Antibody Fv candidates against a winged helix family response regulator

The target was a two component transcriptional regulator, winged helix family, from Candidatus Woesebacteria.

Target sequence, possibly one domain of the protein: MKKVLVVDDDPDLQKIYSEKLTASGYETLLAPDATQALYLAKNNKPDLILLDIMLPPGANGFDVYEELQKDDDLKNIPVIVFTNLDTEKDMAEQMGIKDYIIKAELTPAQIVERVKEKIGS

Starting antibody, heavy and light variable domains, each numbered sequentially along its own chain: VH: QVKLVQSGAEVKKPGASVKVSCKASGYIFQVSAHAWVRQAPGQGLEWIGEIDLFYRTINYAQKFQGRATMTADTSTSTVYMELSSLRSEDTAVYYCARGRRIAIAMEVWGQGTTVTVSS VL: DIQMTQSPSSLSASVGDRVTITCQASQDIDDYLNWYQQKPGKAPKLLIYYADILESGVPSRFSGSGSGTDYTFTISSLQPEDIATYYCQQYEDYPVTFGGGTKVEIK

Predicted starting complex, target first:
Amino acid sequence: MKKVLVVDDDPDLQKIYSEKLTASGYETLLAPDATQALYLAKNNKPDLILLDIMLPPGANGFDVYEELQKDDDLKNIPVIVFTNLDTEKDMAEQMGIKDYIIKAELTPAQIVERVKEKIGS
Amino acid sequence: QVKLVQSGAEVKKPGASVKVSCKASGYIFQVSAHAWVRQAPGQGLEWIGEIDLFYRTINYAQKFQGRATMTADTSTSTVYMELSSLRSEDTAVYYCARGRRIAIAMEVWGQGTTVTVSS
Amino acid sequence: DIQMTQSPSSLSASVGDRVTITCQASQDIDDYLNWYQQKPGKAPKLLIYYADILESGVPSRFSGSGSGTDYTFTISSLQPEDIATYYCQQYEDYPVTFGGGTKVEIK
Repeated sequence: MKKVLVVDDDPDLQKIYSEKLTASGYETLLAPDATQALYLAKNNKPDLILLDIMLPPGANGFDVYEELQKDDDLKNIPVIVFTNLDTEKDMAEQMGIKDYIIKAELTPAQIVERVKEKIGS
Repeated sequence: QVKLVQSGAEVKKPGASVKVSCKASGYIFQVSAHAWVRQAPGQGLEWIGEIDLFYRTINYAQKFQGRATMTADTSTSTVYMELSSLRSEDTAVYYCARGRRIAIAMEVWGQGTTVTVSS
Repeated sequence: DIQMTQSPSSLSASVGDRVTITCQASQDIDDYLNWYQQKPGKAPKLLIYYADILESGVPSRFSGSGSGTDYTFTISSLQPEDIATYYCQQYEDYPVTFGGGTKVEIK
């Protein structure tokens, strides 16, 4: 069973993604902030990470991405980045992040289809 | 590789201002935070402030509030710190450093800029 | 402001000795404490962050421990290249503050 780590501080979105990913045959891990995201990634080695950029104050999703790239065991895990703004998209592209989603443009179901395209079911 | 290169040494008279530059390379400048720290001769490290380009926040130590001004130029990947109304006790080496938010630390430091204030 | 009291201000030890440096914060800093090494004429170098995590490339003879207000930095077997001044620094709250430093010398 493939594992998807969802990093988002909104409990309602976490619930929606957990339900839809589980219904699609994935094991779902939920992290509300950067610290928990890195802990769960290290201990579980998920097959894909859905990563919100805007997280609780302190560290943001770009900080999480940078830390993943520094770890040889984690740097090759596919990451799909959630953005709310065009400026976050530009920053993601400059960091070499090819898989990004503007949240307002896609439904949760469409986002789950992106996960399937990236790692299969 | 992450690198910070600072401008050269400065000699100033009391009452003048100095502006130190810190050019960054090897990382995405606009998602980063940068700190300024100084060290007077024979003394310890003293934090001046931090500019966070992602959150667009600036924090100064109270001692420097009103005298220090930090700015950045994203087109040249350069942060600046200007210190006005210089006094002899402002004689120090001034360092810039890149903050790593996950580590909550200053992970990469510039080489330092010596500022000498003498009458 | 959170005050960092670092002890001792200086020490001398022999090669191979265990060296211990302490920092006490004026309030709980929740392990948001870093240790830096500064060699003469050089910029500081991050060794340890979050109280006990070694920065990449830092030799394992360096370690950090502690919690709350009391933190300890240890060099398990002092080497000649470890001659430096060591600083603790808290990042729990603004303004960021450093300890006064500990100058380590070889006998």

Every structure and every statement about binding below is computed, not measured.

1. The first candidate carried two heavy-chain mutations, F54L in CDR-H2 and R101Y in CDR-H3. In the starting design, which served as the reference, Phe54 packed against target Ile53, Met54, Asn60, Phe62 and Met91. Arg101 lay against target Ala59 and Asp63 and formed a salt bridge with Asp63. Predicted affinity decreased greatly, and the reference stayed as it was. Neither new side chain could be placed reliably, so its contacts cannot be read. Leu54 lacks an aromatic ring and Tyr101 lacks a positive charge; either change may have contributed, and the pair does not separate them.

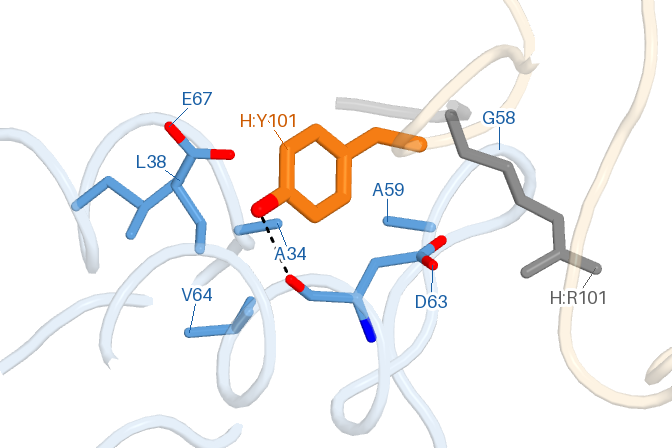
Close-up of heavy R101Y, with the old side chain in gray, the new one in orange and target residues, including Ala59 and Asp63, in blue. Each close-up shows one of several predicted models, with close polar atoms joined by dashes; only those that persist from model to model count as bonds in the text.

2. The next candidate combined heavy Q30P in CDR-H1 with heavy R98H in CDR-H3. In the reference, Gln30 packed on target Met91 and hydrogen-bonded to target Gln94, while Arg98 made a salt bridge with target Glu66. The calculation strongly disfavored the pair, and neither mutation was kept. The model gave no dependable position for Pro30 or His98. Histidine is less reliably charged than arginine, so a weaker attraction to Glu66 is one plausible reason, but the contribution of Pro30 remains unknown.

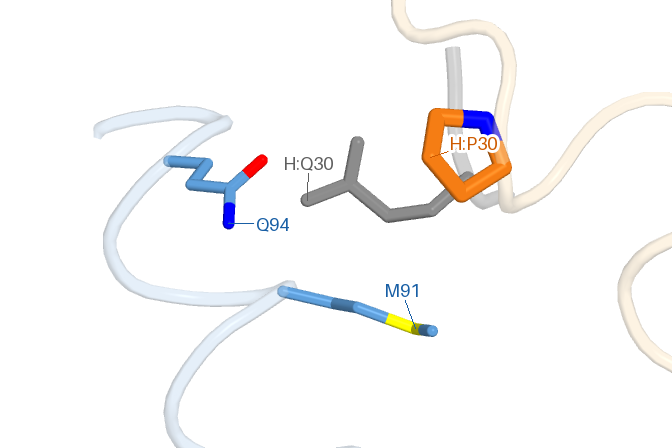
Close-up of heavy Q30P, with target Met91 and Gln94.

3. Two CDR-H3 residues were then changed to leucine, heavy R101L and heavy E107L. Arg101 still had its packing on target Ala59 and Asp63 and its salt bridge with Asp63. Glu107 formed a salt bridge with target Lys70. There was a plain predicted loss, and the reference was retained. The poses of both leucines were too uncertain to interpret. Leucine is uncharged, so the loss of charge pairing at one or both positions probably mattered.

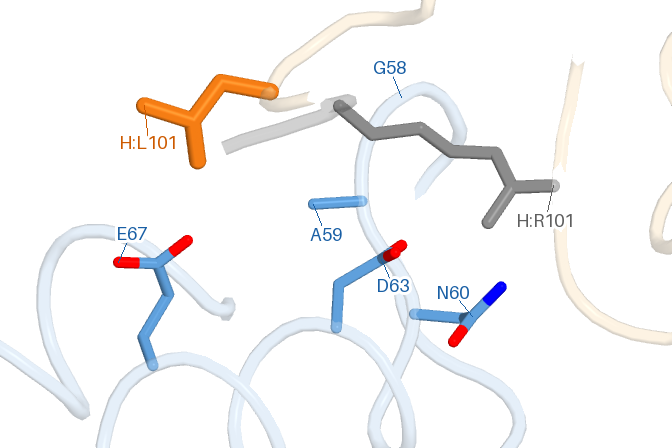
Close-up of heavy R101L, laid onto the earlier design's pose, with target Ala59, Asp63 and Glu67 among the residues drawn.

4. The same two positions received different side chains in the following candidate, heavy R101Y with heavy E107P. The old residues were those of the reference: Arg101 facing target Asp63 and Ala59, and Glu107 paired with target Lys70. Predicted affinity decreased by a large margin, so the mutations were dropped. Tyr101 and Pro107 had no trustworthy placement. As with the leucines, neither replacement carries a charge to match Asp63 or Lys70, which may explain part of the loss; the two effects cannot be told apart.

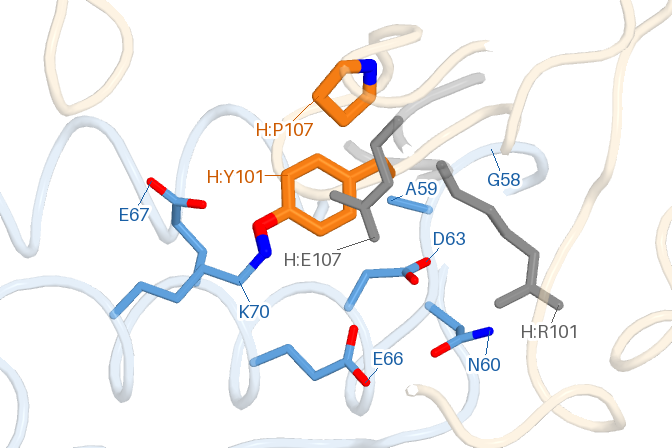
Close-up of heavy R101Y and E107P, with target Asp63, Glu66 and Lys70 among the residues drawn.

5. Two heavy-chain isoleucines were next replaced by threonine: I28T in CDR-H1 and I102T in CDR-H3. Ile28 packed on target Gln94 and Met95, and Ile102 on target Leu38, Asp63 and Glu67. The candidate was strongly disfavored by the calculation, leaving the reference unchanged. Neither threonine was positioned with confidence. Threonine is more polar than isoleucine, and a poorer match to Met95 or Leu38 is a reasonable inference, though the result does not show which position suffered.

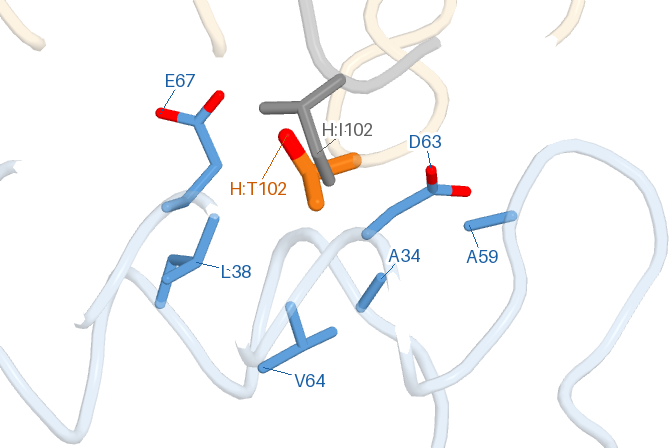
Close-up of heavy I102T, with target Leu38, Asp63 and Glu67 among the residues drawn.

6. This candidate paired heavy I28V in CDR-H1 with heavy F54L in CDR-H2. Ile28 rested on target Gln94 and Met95. Phe54 covered target Ile53, Met54, Asn60, Phe62 and Met91. A large predicted loss followed, and both mutations were discarded. The new residues could not be located reliably. Both replacements are hydrophobic, so polarity does not account for the result; the missing aromatic ring at position 54 is a possible cause, but this pair alone cannot establish it.

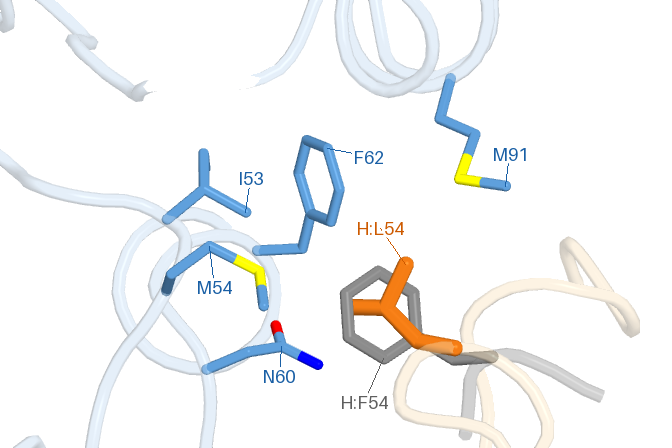
Close-up of heavy F54L, with target Ile53, Met54, Asn60, Phe62 and Met91.

7. Heavy I28L and heavy R101K came next. Ile28 had its contacts with target Gln94 and Met95, and Arg101 had its packing on target Ala59 and Asp63 plus the salt bridge with Asp63. Predicted affinity increased, and the candidate, with Leu28 and Lys101, became the new reference. Leu28 reached target Met91 as well as Gln94 and Met95. Lys101 packed on target Gly58, Ala59 and Asp63, although no salt bridge was listed. Elsewhere, the backbone of heavy Val31 gained a hydrogen bond to target Asn60, and heavy Tyr55 gained packing on target Met54 and a side-chain hydrogen bond to the backbone of Leu55. Keeping a positive charge near Asp63 probably helped Lys101 fit.

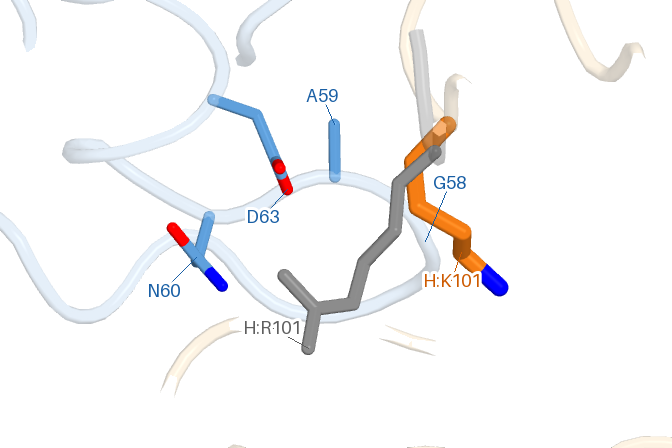
Close-up of heavy R101K, with target Gly58, Ala59, Asn60 and Asp63.

8. From that reference, heavy L28Y was combined with heavy Y55M. Leu28 packed on target Met91, Gln94 and Met95. Tyr55, in CDR-H2, packed on target Met54, Pro56 and Asn60, and its side chain hydrogen-bonded to the backbone of Leu55 and Ala59. The calculation disfavored the candidate by a wide margin, and the reference was kept. Neither Tyr28 nor Met55 settled into a credible pose. Methionine has no hydroxyl group to replace tyrosine's hydrogen bonds, a likely handicap, while the part played by Tyr28 is unresolved.

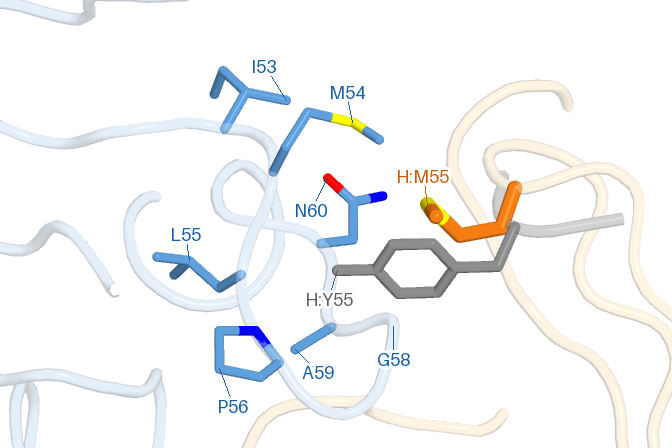
Close-up of heavy Y55M, with target Met54, Leu55, Pro56 and Ala59 among the residues drawn.

9. The mutations here were heavy F54D in CDR-H2 and heavy R100S in CDR-H3. Phe54 packed on target Ile53, Met54, Asn60 and Phe62. Arg100 formed a salt bridge with target Glu67 but also sat near the like charge of target Lys70. Predicted affinity decreased sharply, and neither mutation was carried forward. The placement of both new residues was unreliable. Aspartate is charged and poorly suited to a largely hydrophobic patch, and serine cannot replace arginine's charge; both may have contributed.

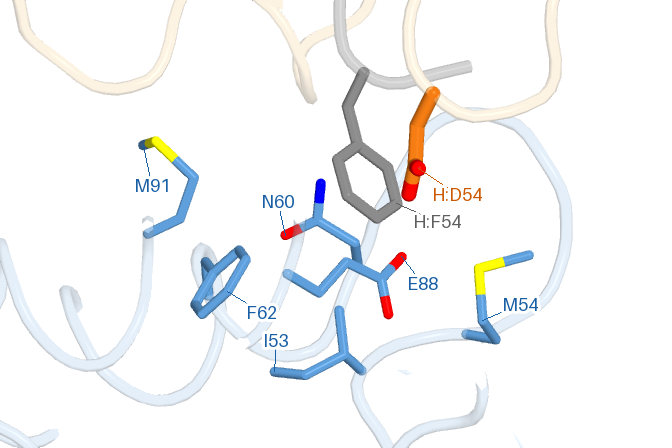
Close-up of heavy F54D, with target Ile53, Met54, Asn60, Phe62, Glu88 and Met91.

10. Valine was introduced at two heavy-chain positions, L28V and I102V. Leu28 touched target Met91, Gln94 and Met95; Ile102 packed on target Leu38, Ala59, Asp63 and Glu67. The pair was favored by the calculation, and Val28 and Val102 entered the reference. Val28 kept Gln94 and Met95 but gave up Met91, while Val102 kept Leu38, Asp63 and Glu67 but gave up Ala59. The contact lists therefore do not explain the gain. They do suggest that smaller hydrophobic side chains were acceptable at both positions.

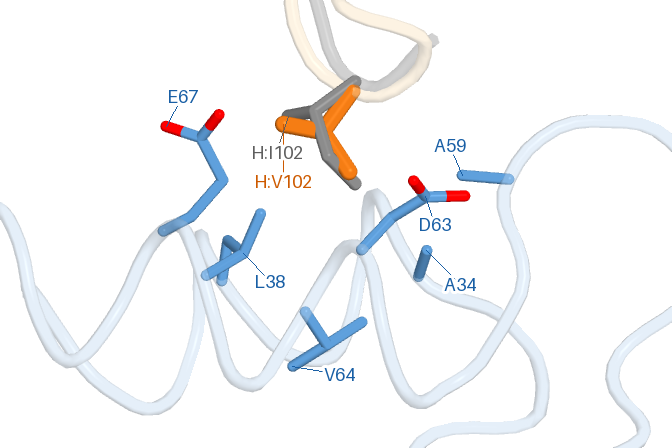
Close-up of heavy I102V, with target Leu38, Ala59, Asp63 and Glu67 among the residues drawn.

11. Attention moved to the light chain with Y32R in CDR-L1 and Y91A in CDR-L3. Neither Tyr32 nor Tyr91 had a steady contact with the target. There was a predicted gain, and both mutations joined the reference. Arg32 and Ala91 also lacked steady target contacts, so the interface offers no direct reason for the improvement, nor any way to divide it between them.

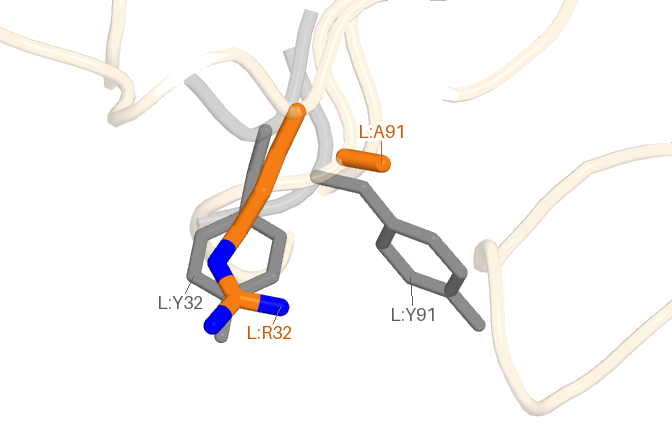
Close-up of light Y32R and Y91A, with no target residue close enough to be drawn.

12. Heavy A103I in CDR-H3 was tried with light I53E in CDR-L2. Neither original residue made steady contact with the target. Predicted affinity increased, and the candidate became the reference with both mutations. Ile103 remained without a steady contact, but light Glu53 formed a salt bridge with target Lys42. Heavy Arg100 also gained packing on target Glu67 and Lys70. Opposite charges make the Glu53 contact a plausible contributor, although the share due to Ile103 is unknown.

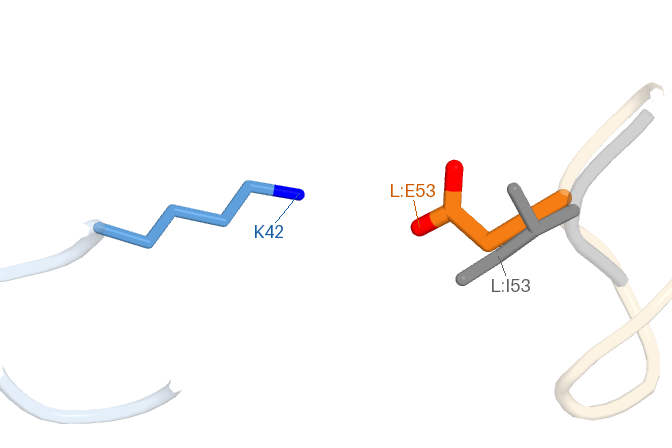
Close-up of light I53E, with target Lys42.

13. Heavy Y55F in CDR-H2 accompanied heavy R98S in CDR-H3. Tyr55 packed on target Met54, Pro56 and Asn60 and hydrogen-bonded through its side chain to the backbone of Leu55 and Ala59. Arg98 held its salt bridge with target Glu66. A large predicted loss resulted, and the reference stood. Phe55 packed on Pro57 and Asn60 without the hydrogen bonds, and Ser98 had no steady target contact. The lost polar and charged interactions fit the result, but their separate costs are unknown.

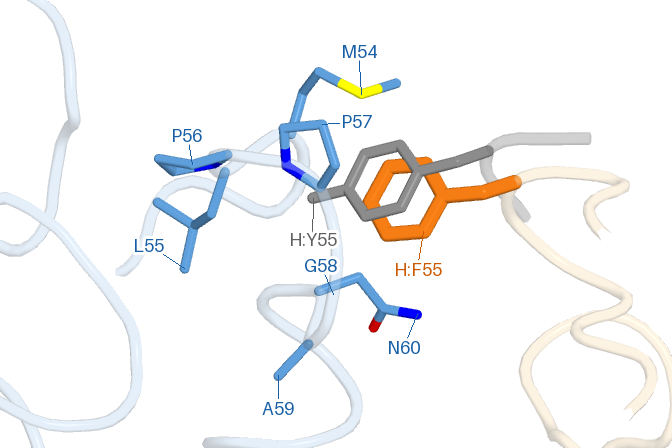
Close-up of heavy Y55F, with target Met54, Leu55, Pro56, Pro57 and Ala59 among the residues drawn.

14. The next pair was heavy V31S in CDR-H1 and heavy V102I in CDR-H3. Val31 packed on target Phe62 and Met91 and made a backbone hydrogen bond to Asn60. Val102 packed on target Leu38, Asp63 and Glu67. Predicted affinity was essentially unchanged, and the reference was not replaced. Ser31 kept the backbone hydrogen bond and Phe62 but lost Met91; Ile102 added Ala59. Heavy Val28 gained Met91, while the light Glu53 salt bridge with Lys42 disappeared. These small gains and losses may have offset one another.

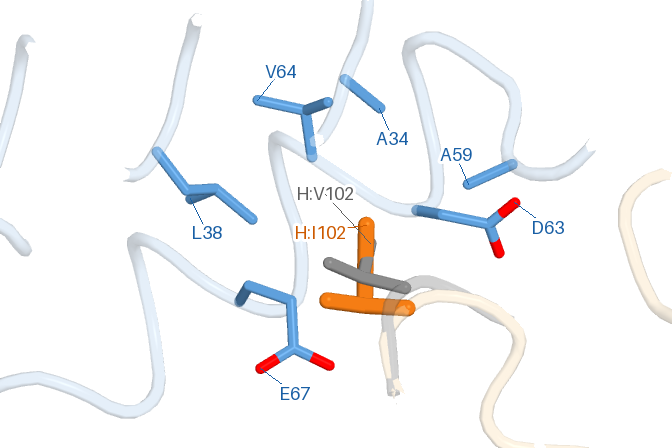
Close-up of heavy V102I, with target Leu38, Ala59, Asp63 and Glu67 among the residues drawn.

15. Two more polar residues were tested together, heavy V31D and heavy F54N. Val31 had its backbone hydrogen bond to target Asn60 and its packing on Phe62 and Met91. Phe54 now contacted target Ile53, Met54, Asn60, Phe62, Glu88 and Met91. The candidate was heavily disfavored by the calculation, and the reference remained in place. Neither Asp31 nor Asn54 had a pose firm enough to read. Both are poor chemical matches for the hydrophobic residues nearby, a likely reason that does not apportion the loss.

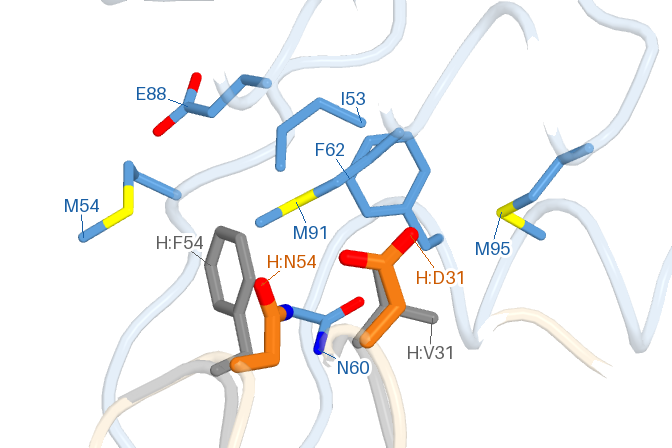
Close-up of heavy V31D and F54N, laid onto the earlier design's pose, with target Asn60, Phe62 and Met91 among the residues drawn.

16. Heavy V102I returned, this time with light D93S in CDR-L3. Val102 packed on target Leu38, Asp63 and Glu67, whereas light Asp93 had no steady target contact. The calculation showed no meaningful change, so the reference was kept. Ile102 added packing on target Ala34 and Ala59, and heavy Tyr55 also gained Ala59. Light Ser93 made no steady contact, and the Glu53 salt bridge with Lys42 was again absent. The larger hydrophobic side chain gained contacts without a clear predicted benefit.

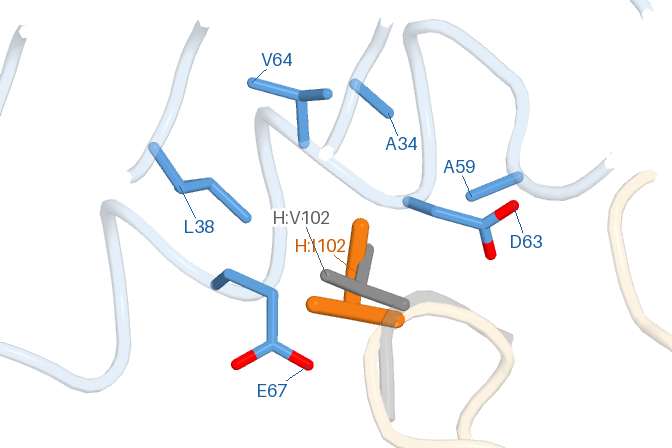
Close-up of heavy V102I, with target Ala34, Leu38, Ala59, Asp63 and Glu67 among the residues drawn.

The overall best was the candidate from trial 12, with a large predicted gain over the starting design. It combined heavy I28V, R101K, I102V and A103I with light Y32R, I53E and Y91A.

Final sequence, heavy and light variable domains: VH: QVKLVQSGAEVKKPGASVKVSCKASGYVFQVSAHAWVRQAPGQGLEWIGEIDLFYRTINYAQKFQGRATMTADTSTSTVYMELSSLRSEDTAVYYCARGRKVIIAMEVWGQGTTVTVSS VL: DIQMTQSPSSLSASVGDRVTITCQASQDIDDRLNWYQQKPGKAPKLLIYYADELESGVPSRFSGSGSGTDYTFTISSLQPEDIATYYCQQAEDYPVTFGGGTKVEIK

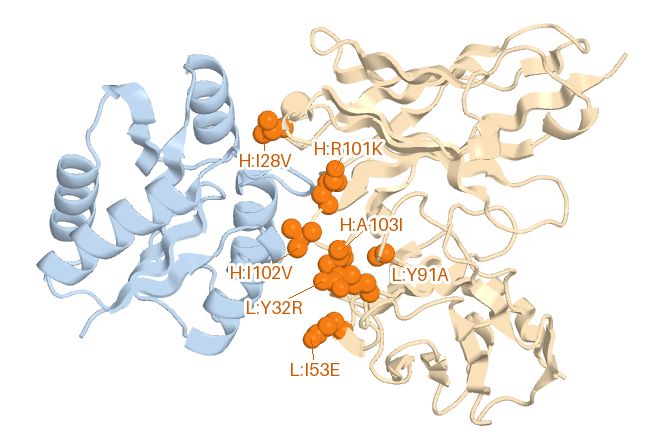
The whole final complex, with the target in pale blue, the binder in pale orange and the side chains changed from the start as orange spheres.

What this target wants from a binder

The predictions favor a heavy-chain interface with a hydrophobic center and charged residues matched to the target around it. At heavy position 54, they favor keeping phenylalanine against Ile53, Met54, Asn60, Phe62 and Met91. Leucine, aspartate and asparagine all appeared in strongly disfavored candidates, though always with another mutation. Heavy Tyr55 also looks worth keeping for its packing and side-chain hydrogen bonds; its methionine and phenylalanine replacements carried the same caveat.

Heavy positions 28 and 102 suit modest hydrophobic side chains. Valine was accepted at both, and isoleucine at 102 made little difference. Threonine at both together was strongly disfavored, and tyrosine at 28 failed alongside Y55M. At position 31, serine was tolerated in its pair, while aspartate is a doubtful choice.

In CDR-H3, a positive charge at 101 suits Asp63: lysine was accepted, whereas tyrosine and leucine appeared only in disfavored pairs. Arg98 opposite Glu66, Arg100 opposite Glu67 and Glu107 opposite Lys70 are also sensible to preserve, but no mutation at these three positions was tested alone. Gln30 is best left in place rather than changed to proline, with the same reservation.

The light chain contributes few direct contacts. Glu53 can pair with Lys42, but that salt bridge vanished in two candidates without a clear change in predicted affinity, so it looks helpful at most, not essential. The gain with Arg32 and Ala91 shows that residues without steady target contacts can still matter to the prediction, for reasons the contacts do not reveal.